An arginine, the first of an adjacent pair in a loop near the start of the target chain, gave this site its character, along with nearby charged helices and a proline-rich loop. The target was a putative NAD(P)H nitroreductase from Sandaracinus amylolyticus, possibly a single domain of it, and the binder was a helical minibinder of 68 residues. Every structure and binding outcome described here came from computational prediction, not from measurement.

Target sequence: MMDAMELLLSRRSLGKLGEPAPEGAALDRILRVALRAPDHGALRPWRVLLIRGEARARFGEVMADSLKRRKPSVSDEDLARERDKALRAPLLVIVAASYKTGGKNIPEVEQLLSAGCVAYGLEIAAQAEGFGAIWKTGDAVYDRAVHERLGLGESEHIVGVLYVGTPTMVPPDGARPSVESIVSEWRG

Starting binder: MDDFEFLEYYLENIDSPDFYADVEQLYQQMKDKLSPEAQKAFKELMDNEDEDEQELWRIIDEYKKKRR

The two are predicted to dock like this:
Amino acid sequence: MMDAMELLLSRRSLGKLGEPAPEGAALDRILRVALRAPDHGALRPWRVLLIRGEARARFGEVMADSLKRRKPSVSDEDLARERDKALRAPLLVIVAASYKTGGKNIPEVEQLLSAGCVAYGLEIAAQAEGFGAIWKTGDAVYDRAVHERLGLGESEHIVGVLYVGTPTMVPPDGARPSVESIVSEWRG
Amino acid sequence: MDDFEFLEYYLENIDSPDFYADVEQLYQQMKDKLSPEAQKAFKELMDNEDEDEQELWRIIDEYKKKRR
Repeated sequence: MMDAMELLLSRRSLGKLGEPAPEGAALDRILRVALRAPDHGALRPWRVLLIRGEARARFGEVMADSLKRRKPSVSDEDLARERDKALRAPLLVIVAASYKTGGKNIPEVEQLLSAGCVAYGLEIAAQAEGFGAIWKTGDAVYDRAVHERLGLGESEHIVGVLYVGTPTMVPPDGARPSVESIVSEWRG
Repeated sequence: MDDFEFLEYYLENIDSPDFYADVEQLYQQMKDKLSPEAQKAFKELMDNEDEDEQELWRIIDEYKKKRR
């Protein structure tokens, strides 16, 4: 078991992914870790959709349909590339914010941040289980028609699509900003 | 990783949260091993990274045609 700080300090996106995907107990642990996201007011302002197997091809069609609507002049090759994105990992995890109003005045930005923590938790937990992941967005995830095809309502917004699987290529780890570039002391 | 795999990896991951950190390091490791054509294609991708994805794929598609 990797040291917790070592895991956190080594977190990175890995975009070349193959079989196997997490399944069974490993997938259950990954999903349960994501539920530890902080959630002001205990609103649970998120949904998680798993897409795998043949459903990935159907999601690929949803993304290609979105591209065609947004850019009617794209080539058939462009549409094929868009469809193929859904096949580049054996598991896709869609994380959405689902804003709640149930008698509490918790700002939507806090609810969105909570959903972001779900996505981050999924990514780090996948790495802890020996998998790789990459959190992507793109124009399709902001398309209402895509939301409708996924069963997402008007108060639901995709935070990201996590592509998850076994890394097939691991690039060198790049530099990150210095602590001094983002941290200062407030002295009043 | 060969020239085409590098160019494809770059474009497939251009909007990844960690992309510039990791891809810059990868490029530094590979730059003297890339063919002149691949180096030119990569510079063109970097110079035009604000174009939409479909236009950036034209750059890689032209590289593939030159390899045939």

Each variant was built on the running best, initially the starting binder, and compared with it. Replacements were always in the binder.

Ala21Leu, Glu53Ile and Gln54Met left the binder's predicted hold on the target looser. Leu21 reached the target's Arg176 in addition to Gly174, but Ile53 gave up a salt bridge to the target's Lys85. Met54 lay against the target's Lys71, Val74 and Asp78 without the hydrogen bond that glutamine had made to Lys71. The added nonpolar contact apparently did not repay the lost polar pairings.

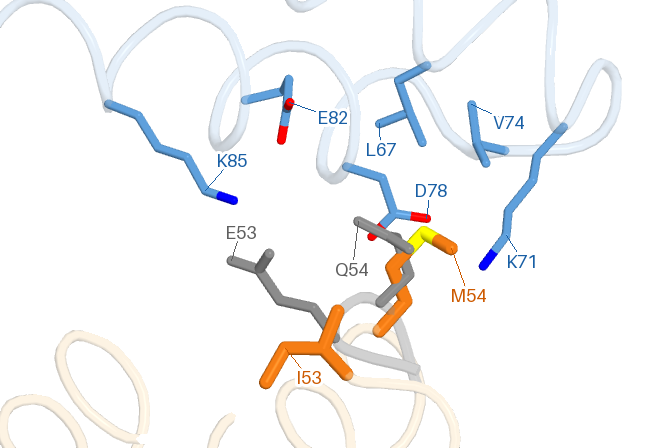
Gln54Met and Glu53Ile are shown near the target's Lys71, Asp78 and Lys85, with old side chains gray, new ones orange and target residues blue. These views use one predicted model apiece and draw its polar contacts as dashes; only those that persist from model to model count as bonds in the text.

The Asp47Glu and Glu53Thr variant was scored against the running best, and its predicted binding was judged worse. Binder position 47 made no lasting contact with either side chain. Neutral Thr53 lost the salt bridge to the target's Lys85, and the neighbouring Gln54 and Arg58 lost their bonds to the target's Lys71 and Asp78. Position 53 was therefore the likelier cause.

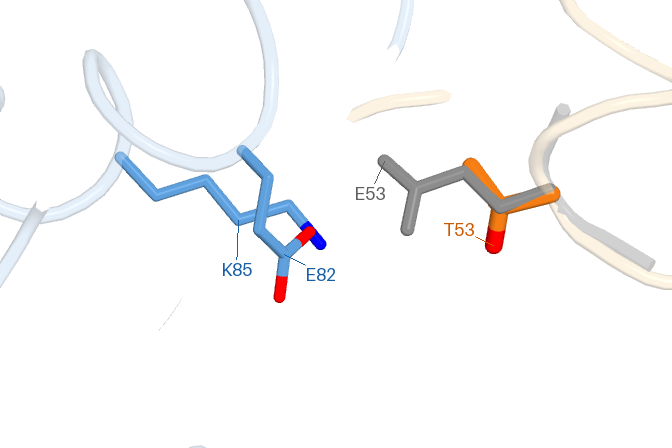
Glu53Thr is shown with the target's Glu82 and Lys85.

With Tyr9Met, Glu12Asp and Leu26Ile, the modelled complex was less stable. Tyr9 had rested against the target's Lys16 and Met169, whereas methionine met Pro171 instead. The shorter Asp12 switched its salt bridge from the target's Lys16 to Arg88, and Ile26 only grazed the target's Pro172, which leucine had covered. Each replacement kept roughly the same character but altered reach or shape, and their effects could not be separated.

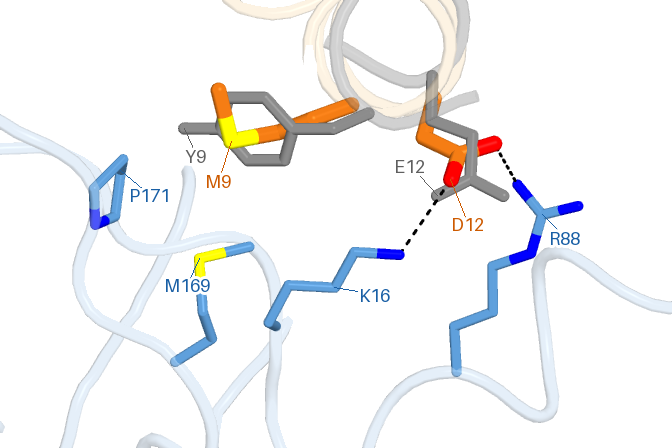
Glu12Asp and Tyr9Met are shown with the target's Lys16, Arg88, Met169 and Pro171.

Scoring of Glu53Ser, Gln54Glu and Arg58Lys placed the variant below the running best in predicted binding. The binder shifted on the target, and all three positions, in its last helix, came away. Their former partners included the target's Lys85, Lys71 and Asp78, respectively. This suggested that the helix relied on its charged and polar pairings to stay seated.

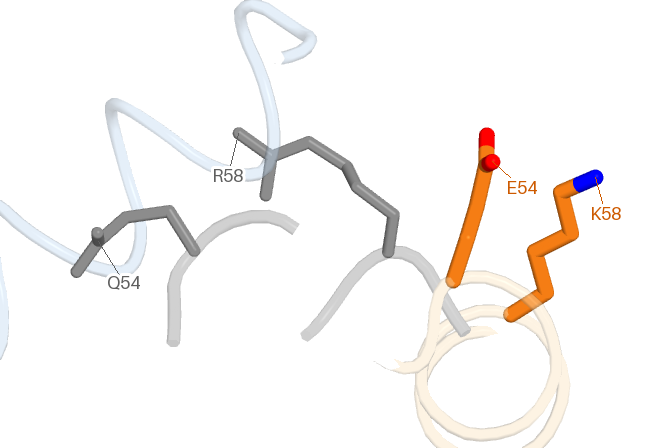
Gln54Glu and Arg58Lys are shown with the old binder laid onto the new pose and no target residue near enough to draw.

Glu8Tyr, Glu12Leu and Leu26Ala amounted to a probable impairment of predicted binding. Tyr8 merely brushed the target's Arg88. Leu12 kept a backbone hydrogen bond to the target's Lys136, which needs no particular side chain, but could not form a salt bridge with Lys16. Ala26 no longer reached the target's Pro172. Either the missing charge or the missing bulk could have mattered.

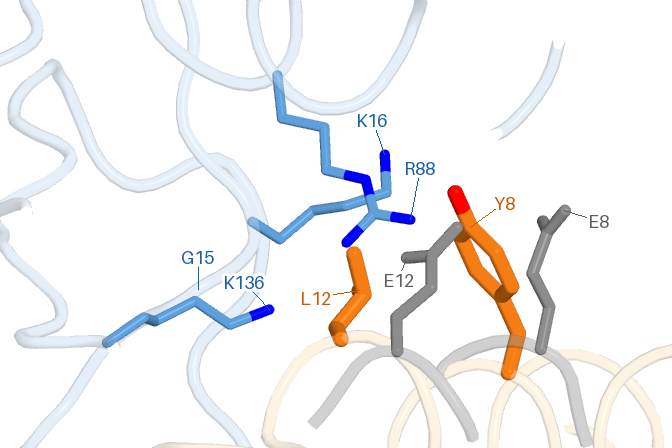
Glu12Leu and Glu8Tyr are shown with the target's Gly15, Lys16, Arg88 and Lys136.

With Glu12Pro, Ser16Val and Asp18Gln, predicted binding went down sharply. The variant could not be placed reliably on the target, so only the old contacts offered clues. Asp18 had paired with the target's Arg11 and Arg176 and hydrogen-bonded to Ser13, and glutamine lacks the charge for such pairing. Proline at 12 removed another acid and can distort a helix, while Val16 added branching where serine had met the target's Ile134.

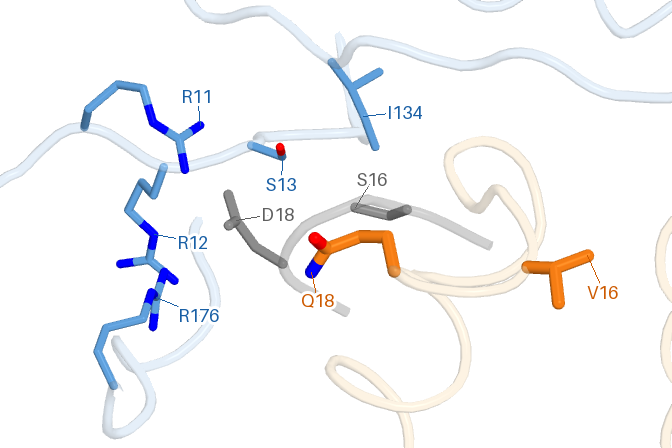
Asp18Gln and Ser16Val, laid onto the earlier design's pose, are shown with the target's Arg11, Ser13, Ile134 and Arg176.

Gln25Ala and Gln54Glu left the predicted hold about as it was. Ala25 still touched the target's Pro172, so a long side chain seemed unnecessary there. Glu54 turned the hydrogen bond with the target's Lys71 into a salt bridge and stayed against Leu67 and Asp78. Its tolerance here suggested that it had not, by itself, unseated the helix earlier. The starting binder remained the running best.

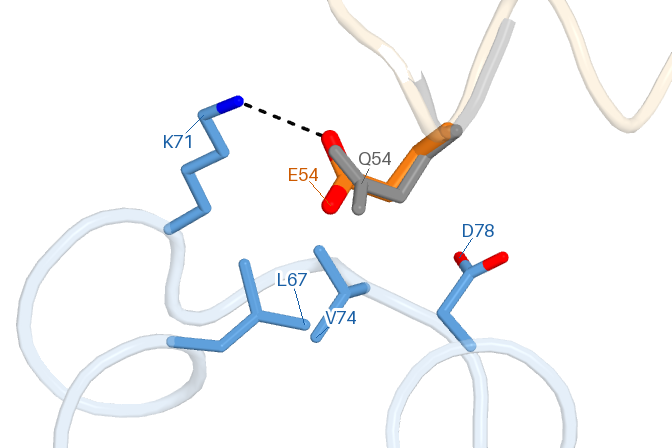
Gln54Glu is shown with the target's Leu67, Lys71, Val74 and Asp78.

The Gln29Arg and Asp52Asn variant was judged worse in predicted binding. Arg29 lost glutamine's contact with the target's Pro172, Asn52 lost the salt bridge to the target's Lys71, and the binder moved. Asparagine is nearly the same shape as aspartate, so any effect at 52 probably came from charge, although Arg29 could also have contributed.

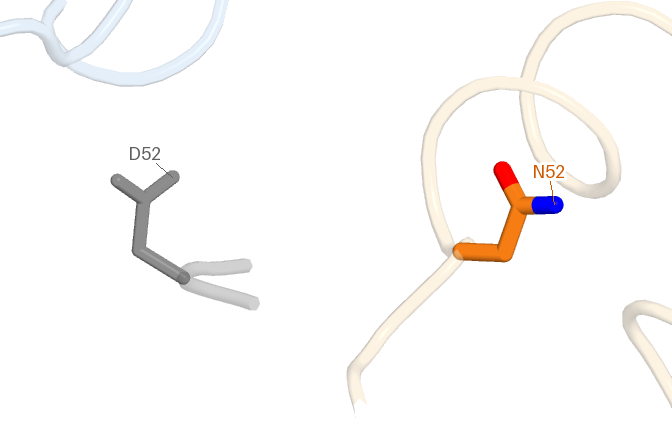
Asp52Asn is shown with the old binder laid onto the new pose and no target residue close enough to appear.

Once the binder acquired Glu12Lys, Gln25Asn and Leu26Gln, the complex was predicted to be less stable. Lys12 put a positive charge between the target's Lys16 and Arg88, and the salt bridge disappeared. Asn25 gained a hydrogen bond to the backbone of the target's Asp173, and Gln26 moved to Pro171, but both left Pro172. A proline ring offers a nonpolar face, which leucine probably suited better.

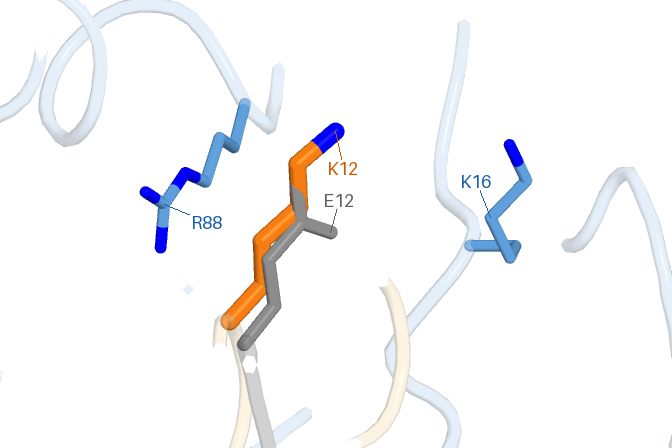
Glu12Lys is shown with the target's Lys16 and Arg88.

Scoring of Asp18Lys, Gln54Met and Asp61Glu put predicted binding far below that of the running best. No trustworthy arrangement of the complex emerged. Met54 could not keep the hydrogen bond to the target's Lys71, while Glu61 at least retained the charge that had paired with the target's Arg81. The strongest suspect was Lys18, which reversed the charge facing the target's Arg11 and Arg176.

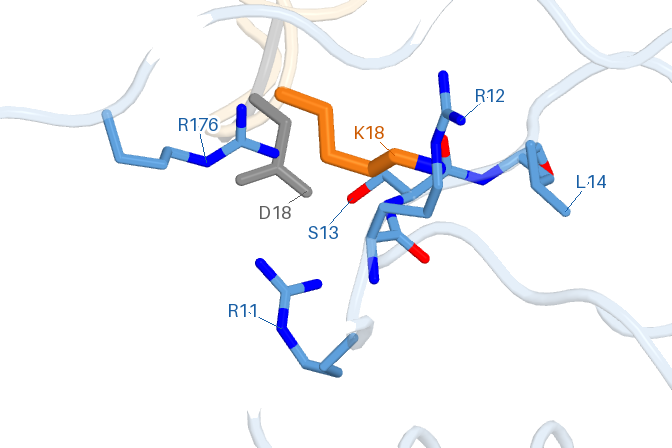
Asp18Lys, laid onto the earlier design's pose, is shown with the target's Arg11, Arg12, Ser13 and Arg176.

Ser16Ala and Pro17Ile were a probable improvement in predicted binding. Ala16 kept the contact with the target's Ile134. Pro17 had only skimmed the target's Trp135, whereas Ile17 nestled against it and formed a backbone-to-backbone hydrogen bond. Proline has no backbone NH to donate, so replacing it plausibly let the binder's loop pair with this target strand, though the two replacements were not tested apart. This variant became the running best.

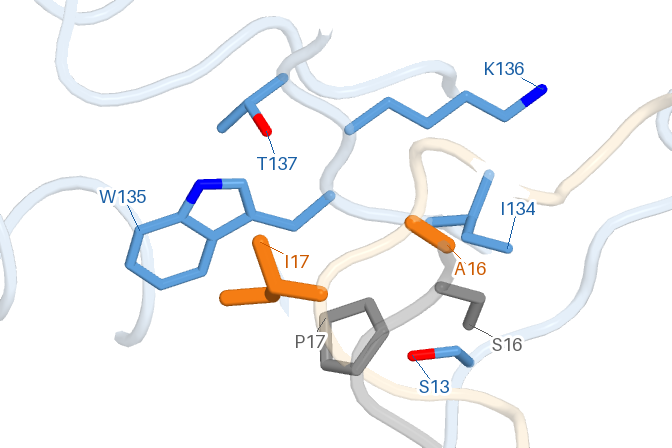
Ser16Ala and Pro17Ile are shown with the target's Ser13, Ile134, Trp135, Lys136 and Thr137.

With Glu12Phe and Leu26Gln, predicted binding fell steeply. Phe12 lay against the target's Lys85 and Arg88 but had no salt bridge to Lys16, and Gln26 made only glancing contact with the target's Pro171 and Pro172. The pair put a nonpolar ring among charges and a polar amide against prolines, and either mismatch could have been costly.

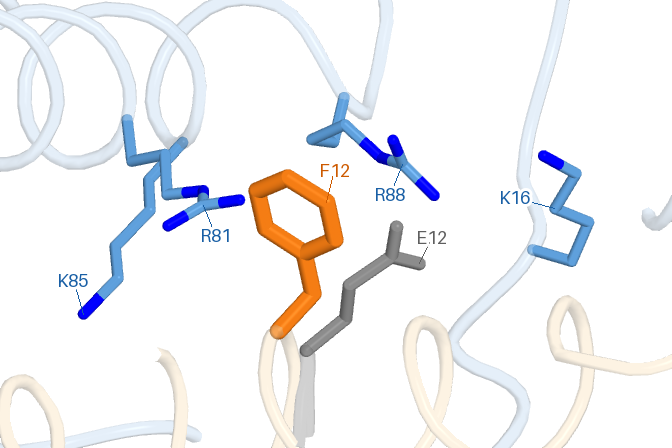
Glu12Phe is shown with the target's Lys16, Arg81, Lys85 and Arg88.

Tyr20Lys, Asp22Glu and Gln25Ala left the predicted hold tighter. Binder position 20 had no lasting contact before or after. The longer Glu22 kept a salt bridge to the target's Arg12, met Pro171 and moved clear of the like-charged Asp173, though it lost its bonds to Arg176 and Gly174. Ala25 retained the target's Pro172. Reduced repulsion may have helped, but the contacts did not settle the cause. All three replacements were carried forward.

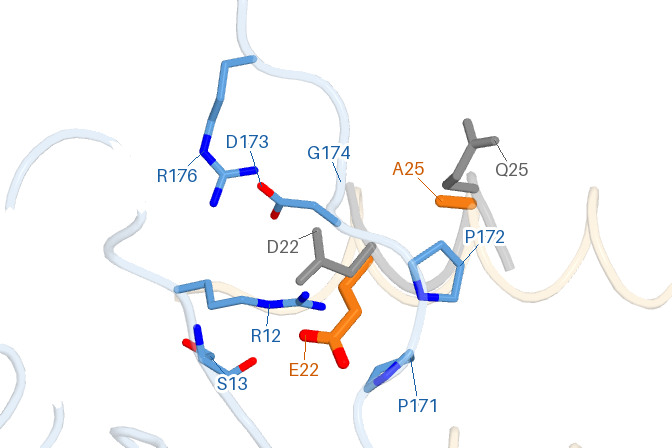
Asp22Glu and Gln25Ala are shown with the target's Arg12, Pro171, Pro172, Asp173 and Arg176.

The Ala25Val and Asp52Asn variant was scored next, and its predicted binding was judged worse. Val25 stayed on the target's Pro172 and added contact with Gly174. Asn52 escaped the like charge of the target's Asp139 but lost its salt bridge to Lys71. This echoed the earlier Asp52Asn variant, although valine's poor fit to helices offered another explanation.

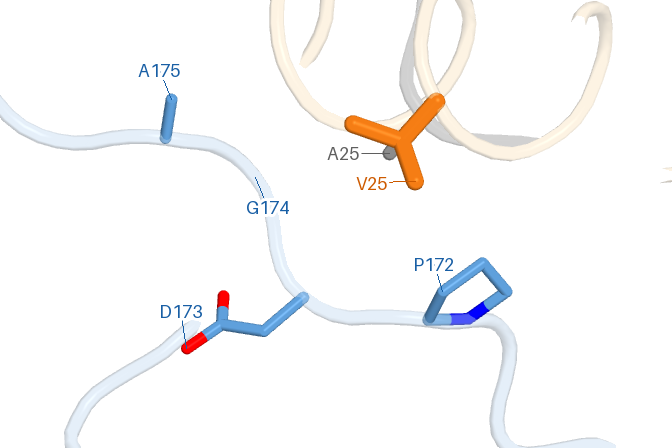
Ala25Val is shown with the target's Pro172, Asp173, Gly174 and Ala175.

With Ile60Tyr and Arg68Gln, the modelled complex was more stable. Neither binder position engaged the target before or after, so the contacts did not explain the gain. This variant became the running best, and in its model Glu22 paired with the target's Arg176 and again lay near Asp173.

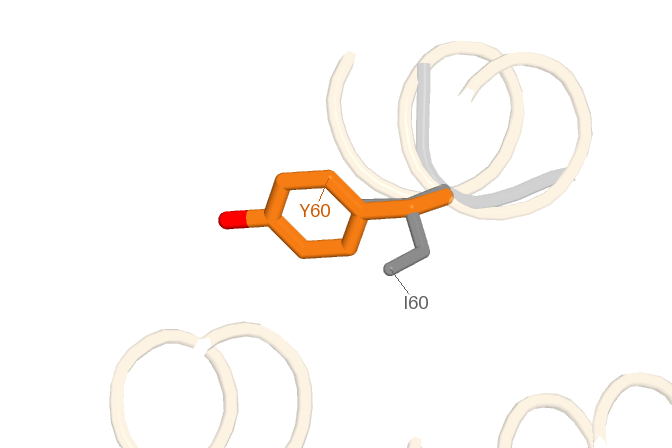
Ile60Tyr is shown with no target residue near enough to draw.

Scoring of Glu22Leu and Trp57Glu placed the variant far below the running best in predicted binding. Leu22 touched the target's Ser13 but gave up the salt bridge to Arg176. Trp57 had lain against the target's Arg81, as aromatic rings often do with arginine, and Glu57 made no lasting contact despite its complementary charge. The losses fell in separate patches, and either could have dominated.

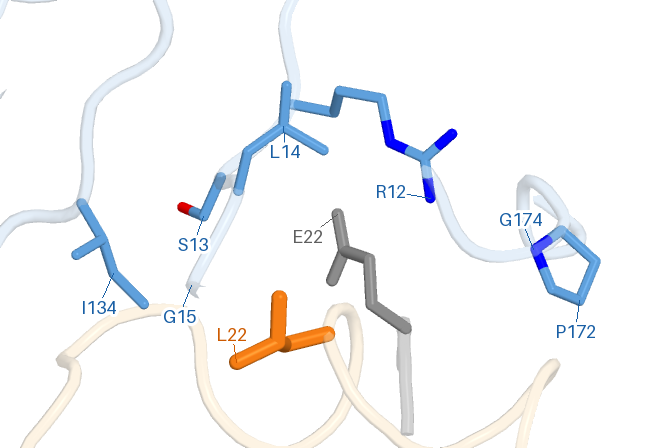
Glu22Leu is shown with the target's Arg12, Ser13, Pro172 and Gly174.

Asp18Tyr and Glu53Asp were a probable impairment of predicted binding, and a large one. Asp53 preserved the salt bridge to the target's Lys85. Tyr18 kept a backbone hydrogen bond to the target's Ser13 but lost the side-chain bond to it and the salt bridge to Arg11. Position 18 was the likelier cause, consistent with the steep predicted drop in every variant that lacked this aspartate.

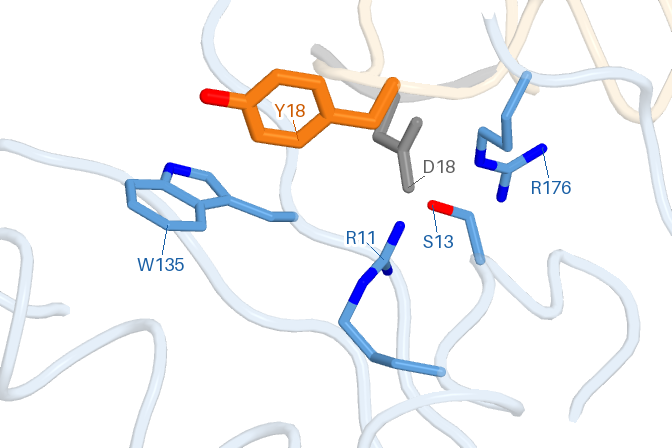
Asp18Tyr is shown with the target's Arg11, Ser13, Trp135 and Arg176.

The best design overall carried Ser16Ala, Pro17Ile, Tyr20Lys, Asp22Glu, Gln25Ala, Ile60Tyr and Arg68Gln. Its interface was modelled with confidence, and its predicted binding was far better than that of the starting binder.

Final binder: MDDFEFLEYYLENIDAIDFKAEVEALYQQMKDKLSPEAQKAFKELMDNEDEDEQELWRIYDEYKKKRQ

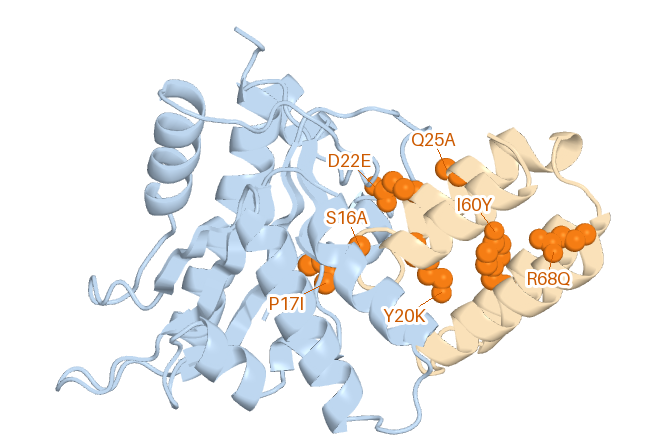
The whole final complex is shown with the target pale blue, the binder pale orange and the side chains that differ from the start as orange spheres.

Every variant combined replacements, so the lessons for single positions remained inferences. The predictions favored acids facing the target's basic residues, above all the binder's Asp18 at Arg11 and Ser13. They also favored Glu12 at the target's Lys16, Glu22 near Arg12 and Arg176, Asp52 at Lys71 and Glu53 at Lys85. In the binder's loop, they favored a small residue at 16 against the target's Ile134 and a nonpolar residue with a free backbone NH at 17 against Trp135.

Elsewhere, the preferred designs kept the binder's Tyr9 against the target's Lys16 and Met169, Leu26 and Gln29 beside a small Ala25 at Pro172, Trp57 at Arg81 and Arg58 at Asp78. Binder position 54 appeared to accept glutamine or glutamate facing the target's Lys71. The predictions argued against neutralizing or reversing the interface acids, trading polar pairings for nonpolar bulk, and making position 26 smaller or polar.